Client: My target is a ChrR cupin-like domain-containing protein from Gammaproteobacteria: MTTHTFDDHNIRWQKLGDFEHFTYYLFDVNIPLKTVDFIVKFDPNQSIFLHRHRALTHTFVLQGEHRLYEPDGGLKEVRPVGSYTASPAGEPHREGGGAEGAVVVYSIRGEAGVLFEVLDDDFNIVGTLGLEDFAQLLAQQNSL

My starting design is a nanobody: EVQLVESGGGLVQAGGSLRLSCVASGITLGLDIMAWYRQPPGNERDWVATIFLSSTNYADSVKGRFTVSRDNAKNTLYLQMNSLEPEDTATYYCWDFNRDIWGQGTLVTVSS

Structure prediction before any mutation:
């Protein structure tokens, strides 16, 4: 069986400030339809900041292994390459990649406006990402 | 070398206003989660305010009186403090959540 590597030559990987262990690229932000489509590359064997999804999220694993963790770091779920998951708004978690990292596509239905809440280790909301934030990030991405 | 340097502290009468600045060097603040904390004399550091993209959050004790903002062109975080009270007396610190880096602090003293 042949394993395919995701061809990223059309992806300009972006950093979100000094957040560690991932890069991203926005495909589209549609304010009237309240949708956002983007791709994330997770570092191998690392997890990102604690967060909570606030909107229905479709995920497609294109490369590697997508791992979800409990807030304390305990492994919660493993999503292998080629998998699809539909997840409603949920509990706090961390995300990351397996031994080879992960490349994951997200398609989000932003019915409530806020798509993500960023949490500190005491579960205080320290930030949010909504449709307008993604639109601003897309504009920055496109301005080079 | 990454540094956060606060300024703008000083002595102010109750009811007065001050604007604190936190200038970053060696990093770009624009997309980081940034916060203000304060440490009253002889006490622990208390959270004051946080800013990330379009969201701002405030401790109940300062809500309506303090405003956090940033100017990405100047790589600077601000805290506008209005209607100051003696209990606002503290050393104020800026904090970069993403890097876990603190500034050295700037002292604010509010007199009656």

How does it sit?

Consultant: Numbering sequentially along each chain, the binder's Ile33, Thr50, Phe52 and Phe97 cover a largely nonpolar patch around target Phe19, Val118 and the strand from Val126 to Leu129. In CDR2, Leu53 and Ser54 meet a target helix at Asp133, while Asp32 of CDR1 and Arg99 of CDR3 engage target loop residue Asp18. All structures and binding effects here, however plausible, are computed rather than measured.

Client: Where does the design with lysine in place of Phe52 land relative to the start?

Consultant: Far below it, by prediction. The binder's ring lies against target Phe19, Gly127, Thr128 and Leu129, and with lysine no reliable pose emerges. A flexible, charged side chain probably suits this greasy surface poorly. The start remains the incumbent, the best design so far and the base for each change.

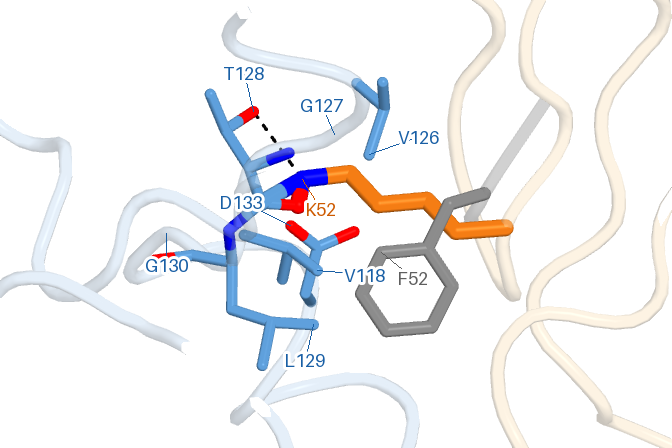
Lysine (orange) in place of Phe52 (gray), with target residues in blue, including Val118, Gly127 and Leu129. In every panel, a dashed line is a polar contact in that particular model; the discussion ignores those that don't recur across predictions.

Client: Before I order alanine in place of Phe52 with tyrosine in place of Asn57, does that hurt binding?

Consultant: Yes, predicted binding suffers badly, and the complex cannot be placed with confidence. Binder Asn57 only grazes target Ile125 and Val126, so I suspect the missing ring at 52, but the changes are not separated.

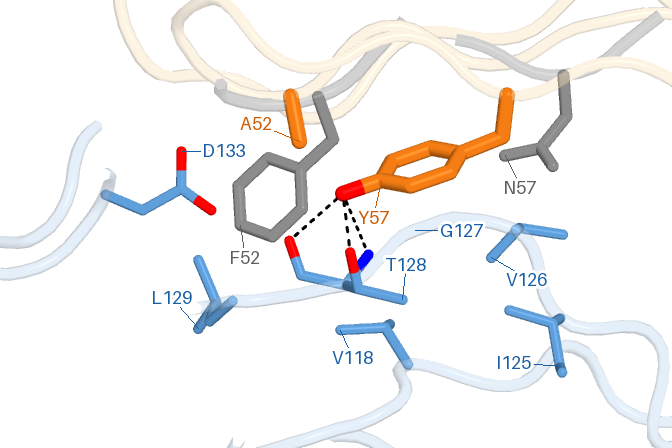
Alanine in place of Phe52 and tyrosine in place of Asn57, with target Ile125 through Leu129.

Client: How does tryptophan in place of Leu53 alter the interaction?

Consultant: The modelled interaction is greatly diminished. The leucine rests against Asp133 and Leu137 on the target helix. A bulky indole may not fit there, though no dependable structure confirms it.

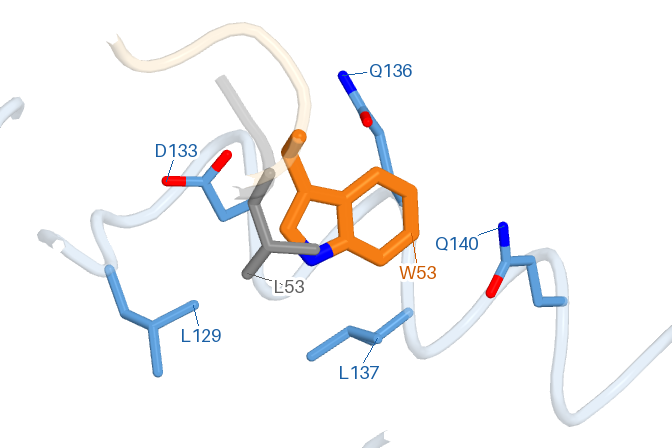
Tryptophan in place of Leu53, with target Asp133, Gln136 and Leu137.

Client: Where does isoleucine in place of Ser55 land?

Consultant: Far below the incumbent in the predictions, with its placement uncertain. The serine hydrogen-bonds to the backbone of target Thr128. Isoleucine's branched hydrocarbon cannot, and may sit awkwardly in this polar spot.

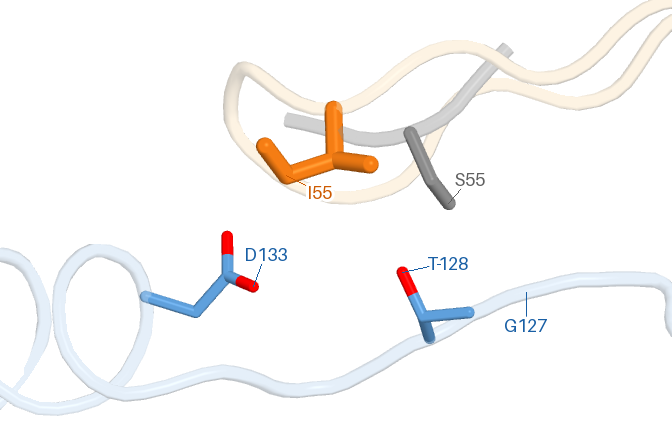
Isoleucine in place of Ser55, with target Gly127, Thr128 and Asp133.

Client: Before I order serine in place of Asp32, does it hurt binding?

Consultant: Yes, binding is expected to suffer. Despite their like charges, the binder's aspartate nestles against target Asp18 and hydrogen-bonds to its backbone. Serine hardly reaches it, and binder Phe52 loses contact with target Thr128. Those contacts apparently outweigh the repulsion.

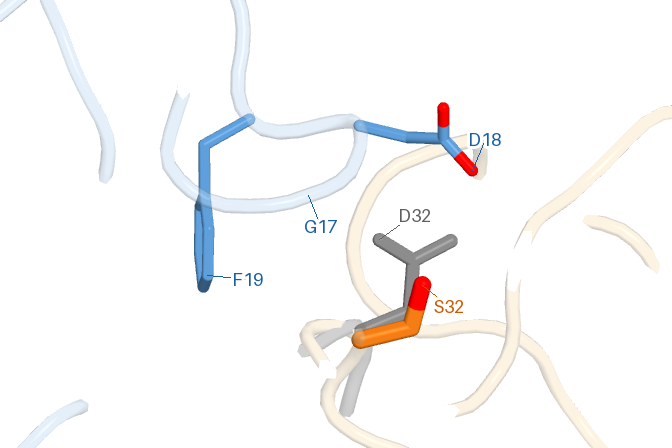
Serine in place of Asp32, with target Gly17, Asp18 and Phe19.

Client: Tell me how threonine in place of Ser54 alters the interaction.

Consultant: It leaves the predicted interaction essentially unaltered. Threonine retains a hydroxyl and keeps both the side-chain and backbone hydrogen bonds to target Asp133. Its added packing there brings no evident benefit.

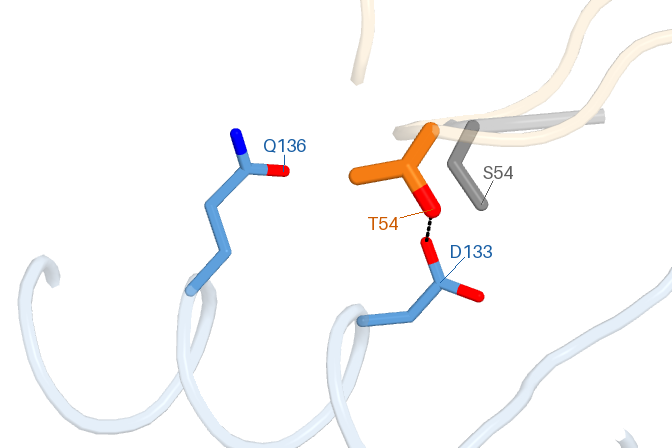
Threonine in place of Ser54, with target Asp133 and Gln136.

Client: Where does asparagine in place of Ser54, with isoleucine in place of Asn98, land?

Consultant: On par, as computed, so the start stays. Binder position 54 trades its hydrogen bonds to target Asp133 for one to Gln136, while isoleucine keeps the packing on target Asp18 and Phe19. Binder Tyr37 gains a hydrogen bond to target Asp120, and binder Asp32 and Asp96 ease away from target Asp18. The changes could be individually neutral or could cancel.

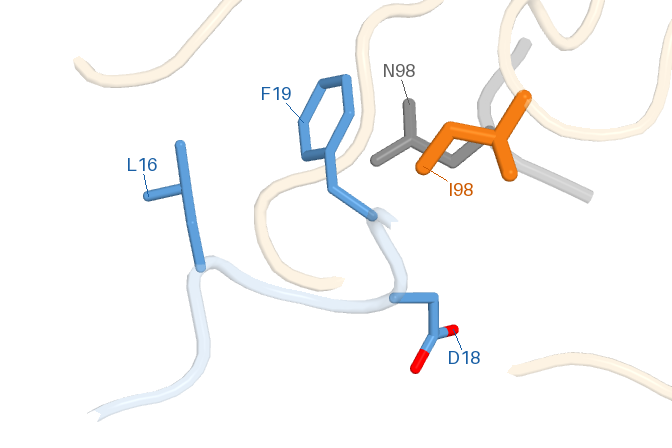
Isoleucine in place of Asn98, with target Leu16, Asp18 and Phe19.

Client: Before I order tryptophan in place of Phe52 with arginine in place of Ser55, does that hurt binding?

Consultant: No, it is predicted to help greatly, and this design becomes the incumbent. Tryptophan keeps the strand contacts and reaches target Leu16 and Val118 instead of Phe19. Arginine gives up serine's hydrogen bond, but lies along target Thr128 and forms a salt bridge with Asp133.

In the binder's framework, Tyr37 now hydrogen-bonds to target Asp120, and Trp47 meets target Asn124 and Val126. Binder Ile33 loses target Val126, and binder Ser54 loses its hydrogen bonds to Asp133. A broader ring on a nonpolar patch and a positive charge beside an acidic helix both make sense, but neither can be credited alone.

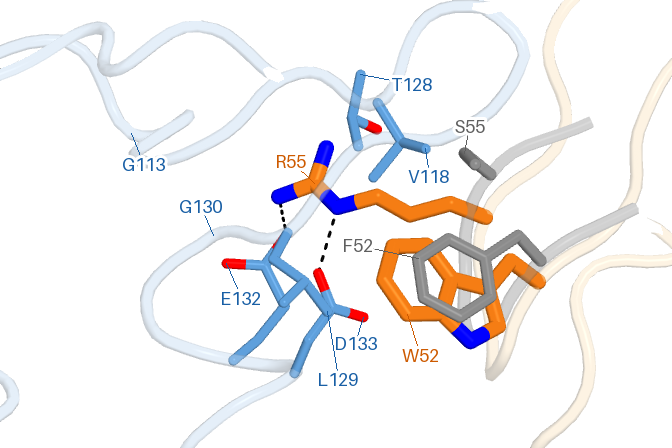
Tryptophan in place of Phe52 and arginine in place of Ser55, with target Val118, Thr128, Glu132 and Asp133.

Client: How does lysine in place of Arg99 alter the interaction?

Consultant: Its modelled strength is about the same, so arginine stays. Lysine preserves the packing and salt bridge with target Asp18, suggesting either positive side chain serves. Binder Asp32 and Leu53 lose packing on target Asp18 and Leu137, respectively, at no clear cost.

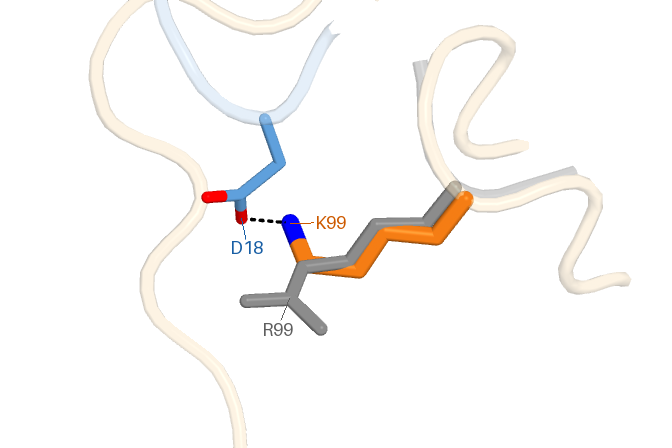
Lysine in place of Arg99, with target Asp18.

Client: Where does isoleucine in place of Met34 land relative to the incumbent?

Consultant: Above it, by prediction, and it is carried forward. Neither side chain touches the target consistently, and binder Trp52 loses target Leu16, so the contacts do not explain the gain. An effect on the nanobody's own packing is possible.

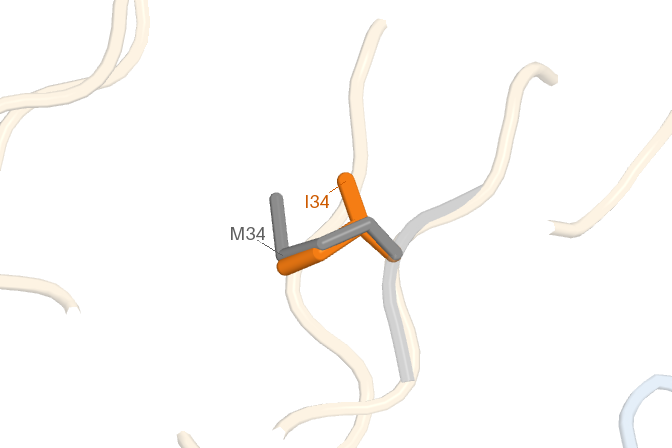
Isoleucine in place of Met34, with no target residue near enough to draw.

Client: Before isoleucine in place of Leu31 goes on the order sheet, does it hurt binding?

Consultant: No, it is predicted to be essentially neutral, and leucine stays. The side chain's contact shifts from target Gly17 to Leu16, while binder Ser54 switches its hydrogen bond from target Gln136 to Asp133. These look like even trades.

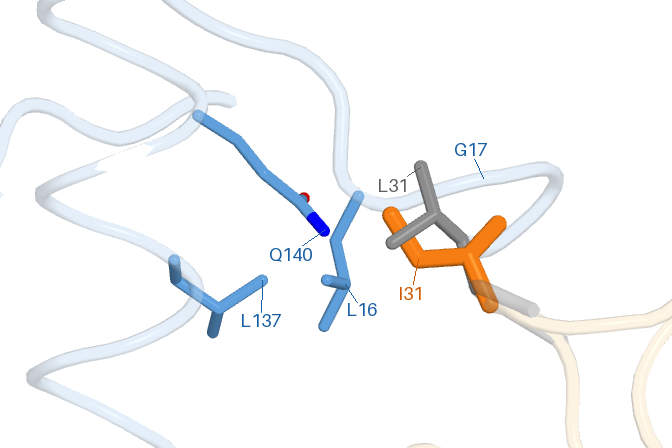
Isoleucine in place of Leu31, with target Leu16 and Gly17.

Client: Tell me how proline in place of Thr50 alters the interaction.

Consultant: The computed interaction is sharply diminished. In the incumbent, threonine touches target Val126 and hydrogen-bonds to its backbone. Proline still touches it but has no hydroxyl to make that bond. Binder Trp47 also loses target Ile125 and Val126, although binder Ile33 regains the latter. Proline's rigid backbone may distort this region too.

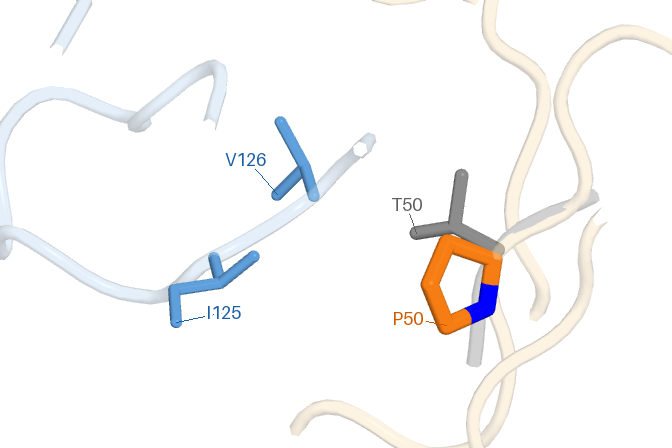
Proline in place of Thr50, with target Ile125 and Val126.

Client: Where does alanine in place of Leu31 land?

Consultant: Level with the incumbent in the predictions, so it is not adopted. Alanine touches target Leu16 rather than Gly17, and binder Leu53 loses contact with target Asp133. Bulk at 31 seems dispensable.

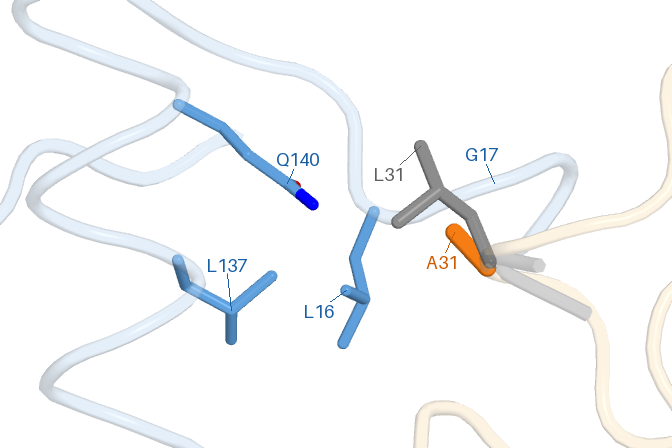
Alanine in place of Leu31, with target Leu16 and Gly17.

Client: Before I order leucine in place of Ile33, does it hurt binding?

Consultant: No, it is expected to help, giving a new incumbent. Leucine keeps target Phe19 and Val118 and adds Val126. Binder Trp52 regains target Leu16, binder Leu53 reaches target Leu129, and binder Ser54 hydrogen-bonds to target Asp133 instead of Gln136. Branching farther from the backbone probably lets the nonpolar surfaces fit more closely.

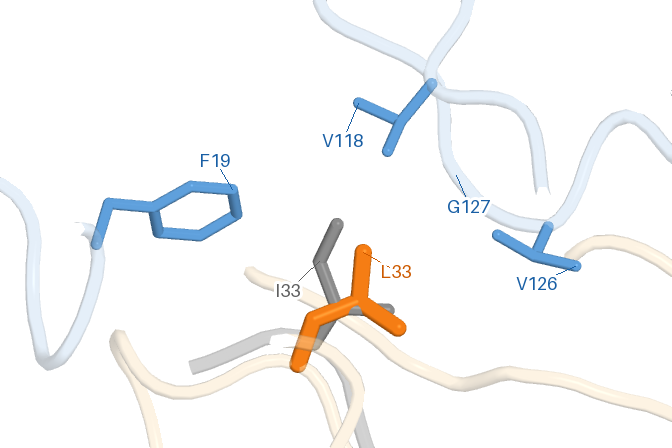
Leucine in place of Ile33, with target Phe19, Val118 and Val126.

Client: How do lysine in place of Leu53 and tryptophan in place of Phe97 together alter the interaction?

Consultant: They greatly weaken the predicted interaction, leaving no trustworthy pose. The incumbent's leucine rests on target Leu129 and Asp133, and its phenylalanine sits among target Phe19, Phe49, Val118, Leu119 and Val126. Added charge at 53, crowding at 97, or both could be responsible.

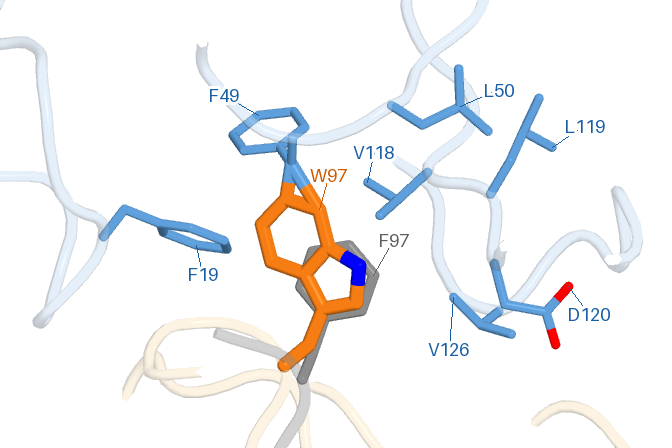
Tryptophan in place of Phe97, with target Phe19, Phe49, Val118 and Val126.

Client: Which design comes out best overall?

Consultant: The one with leucine in place of Ile33, isoleucine in place of Met34, tryptophan in place of Phe52 and arginine in place of Ser55. It is predicted to bind far better than the start, with a confidently modelled interface.

Its sequence is: EVQLVESGGGLVQAGGSLRLSCVASGITLGLDLIAWYRQPPGNERDWVATIWLSRTNYADSVKGRFTVSRDNAKNTLYLQMNSLEPEDTATYYCWDFNRDIWGQGTLVTVSS

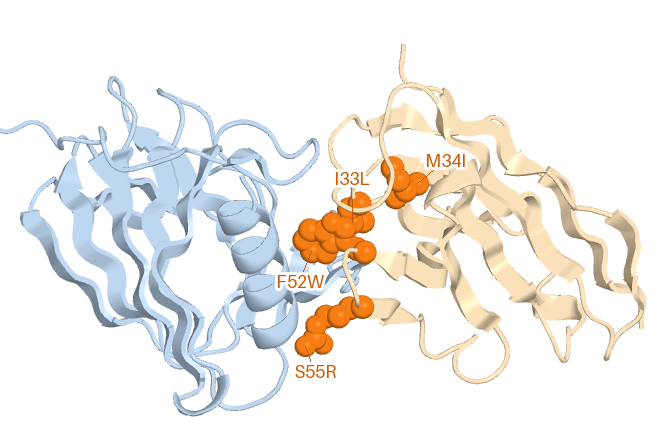
The whole final complex, with the target pale blue, the binder pale orange and the changed side chains as orange spheres.

Client: What does this target want from a binder?

Consultant: The predictions favor close nonpolar cover over target Phe19, Val118 and the Val126 strand, supplied by binder Leu33, Trp52 and Phe97, with Trp47 alongside and Leu53 toward the helix. They also favor isoleucine at binder position 34, without steady target contact.

Around that core, they favor polar partners: binder Thr50 and Asp32 bonding to the target backbone, a positive charge at 99 for target Asp18, and binder Arg55, which arrives with Trp52 and ends up forming salt bridges with target Glu132 and Asp133. Binder position 31 tolerates isoleucine or alanine, and 54 accepts threonine.

In the binder, they disfavor lysine at 52, tryptophan at 53, isoleucine at 55, serine at 32 and proline at 50, as well as pairing Ala52 with Tyr57 or Lys53 with Trp97.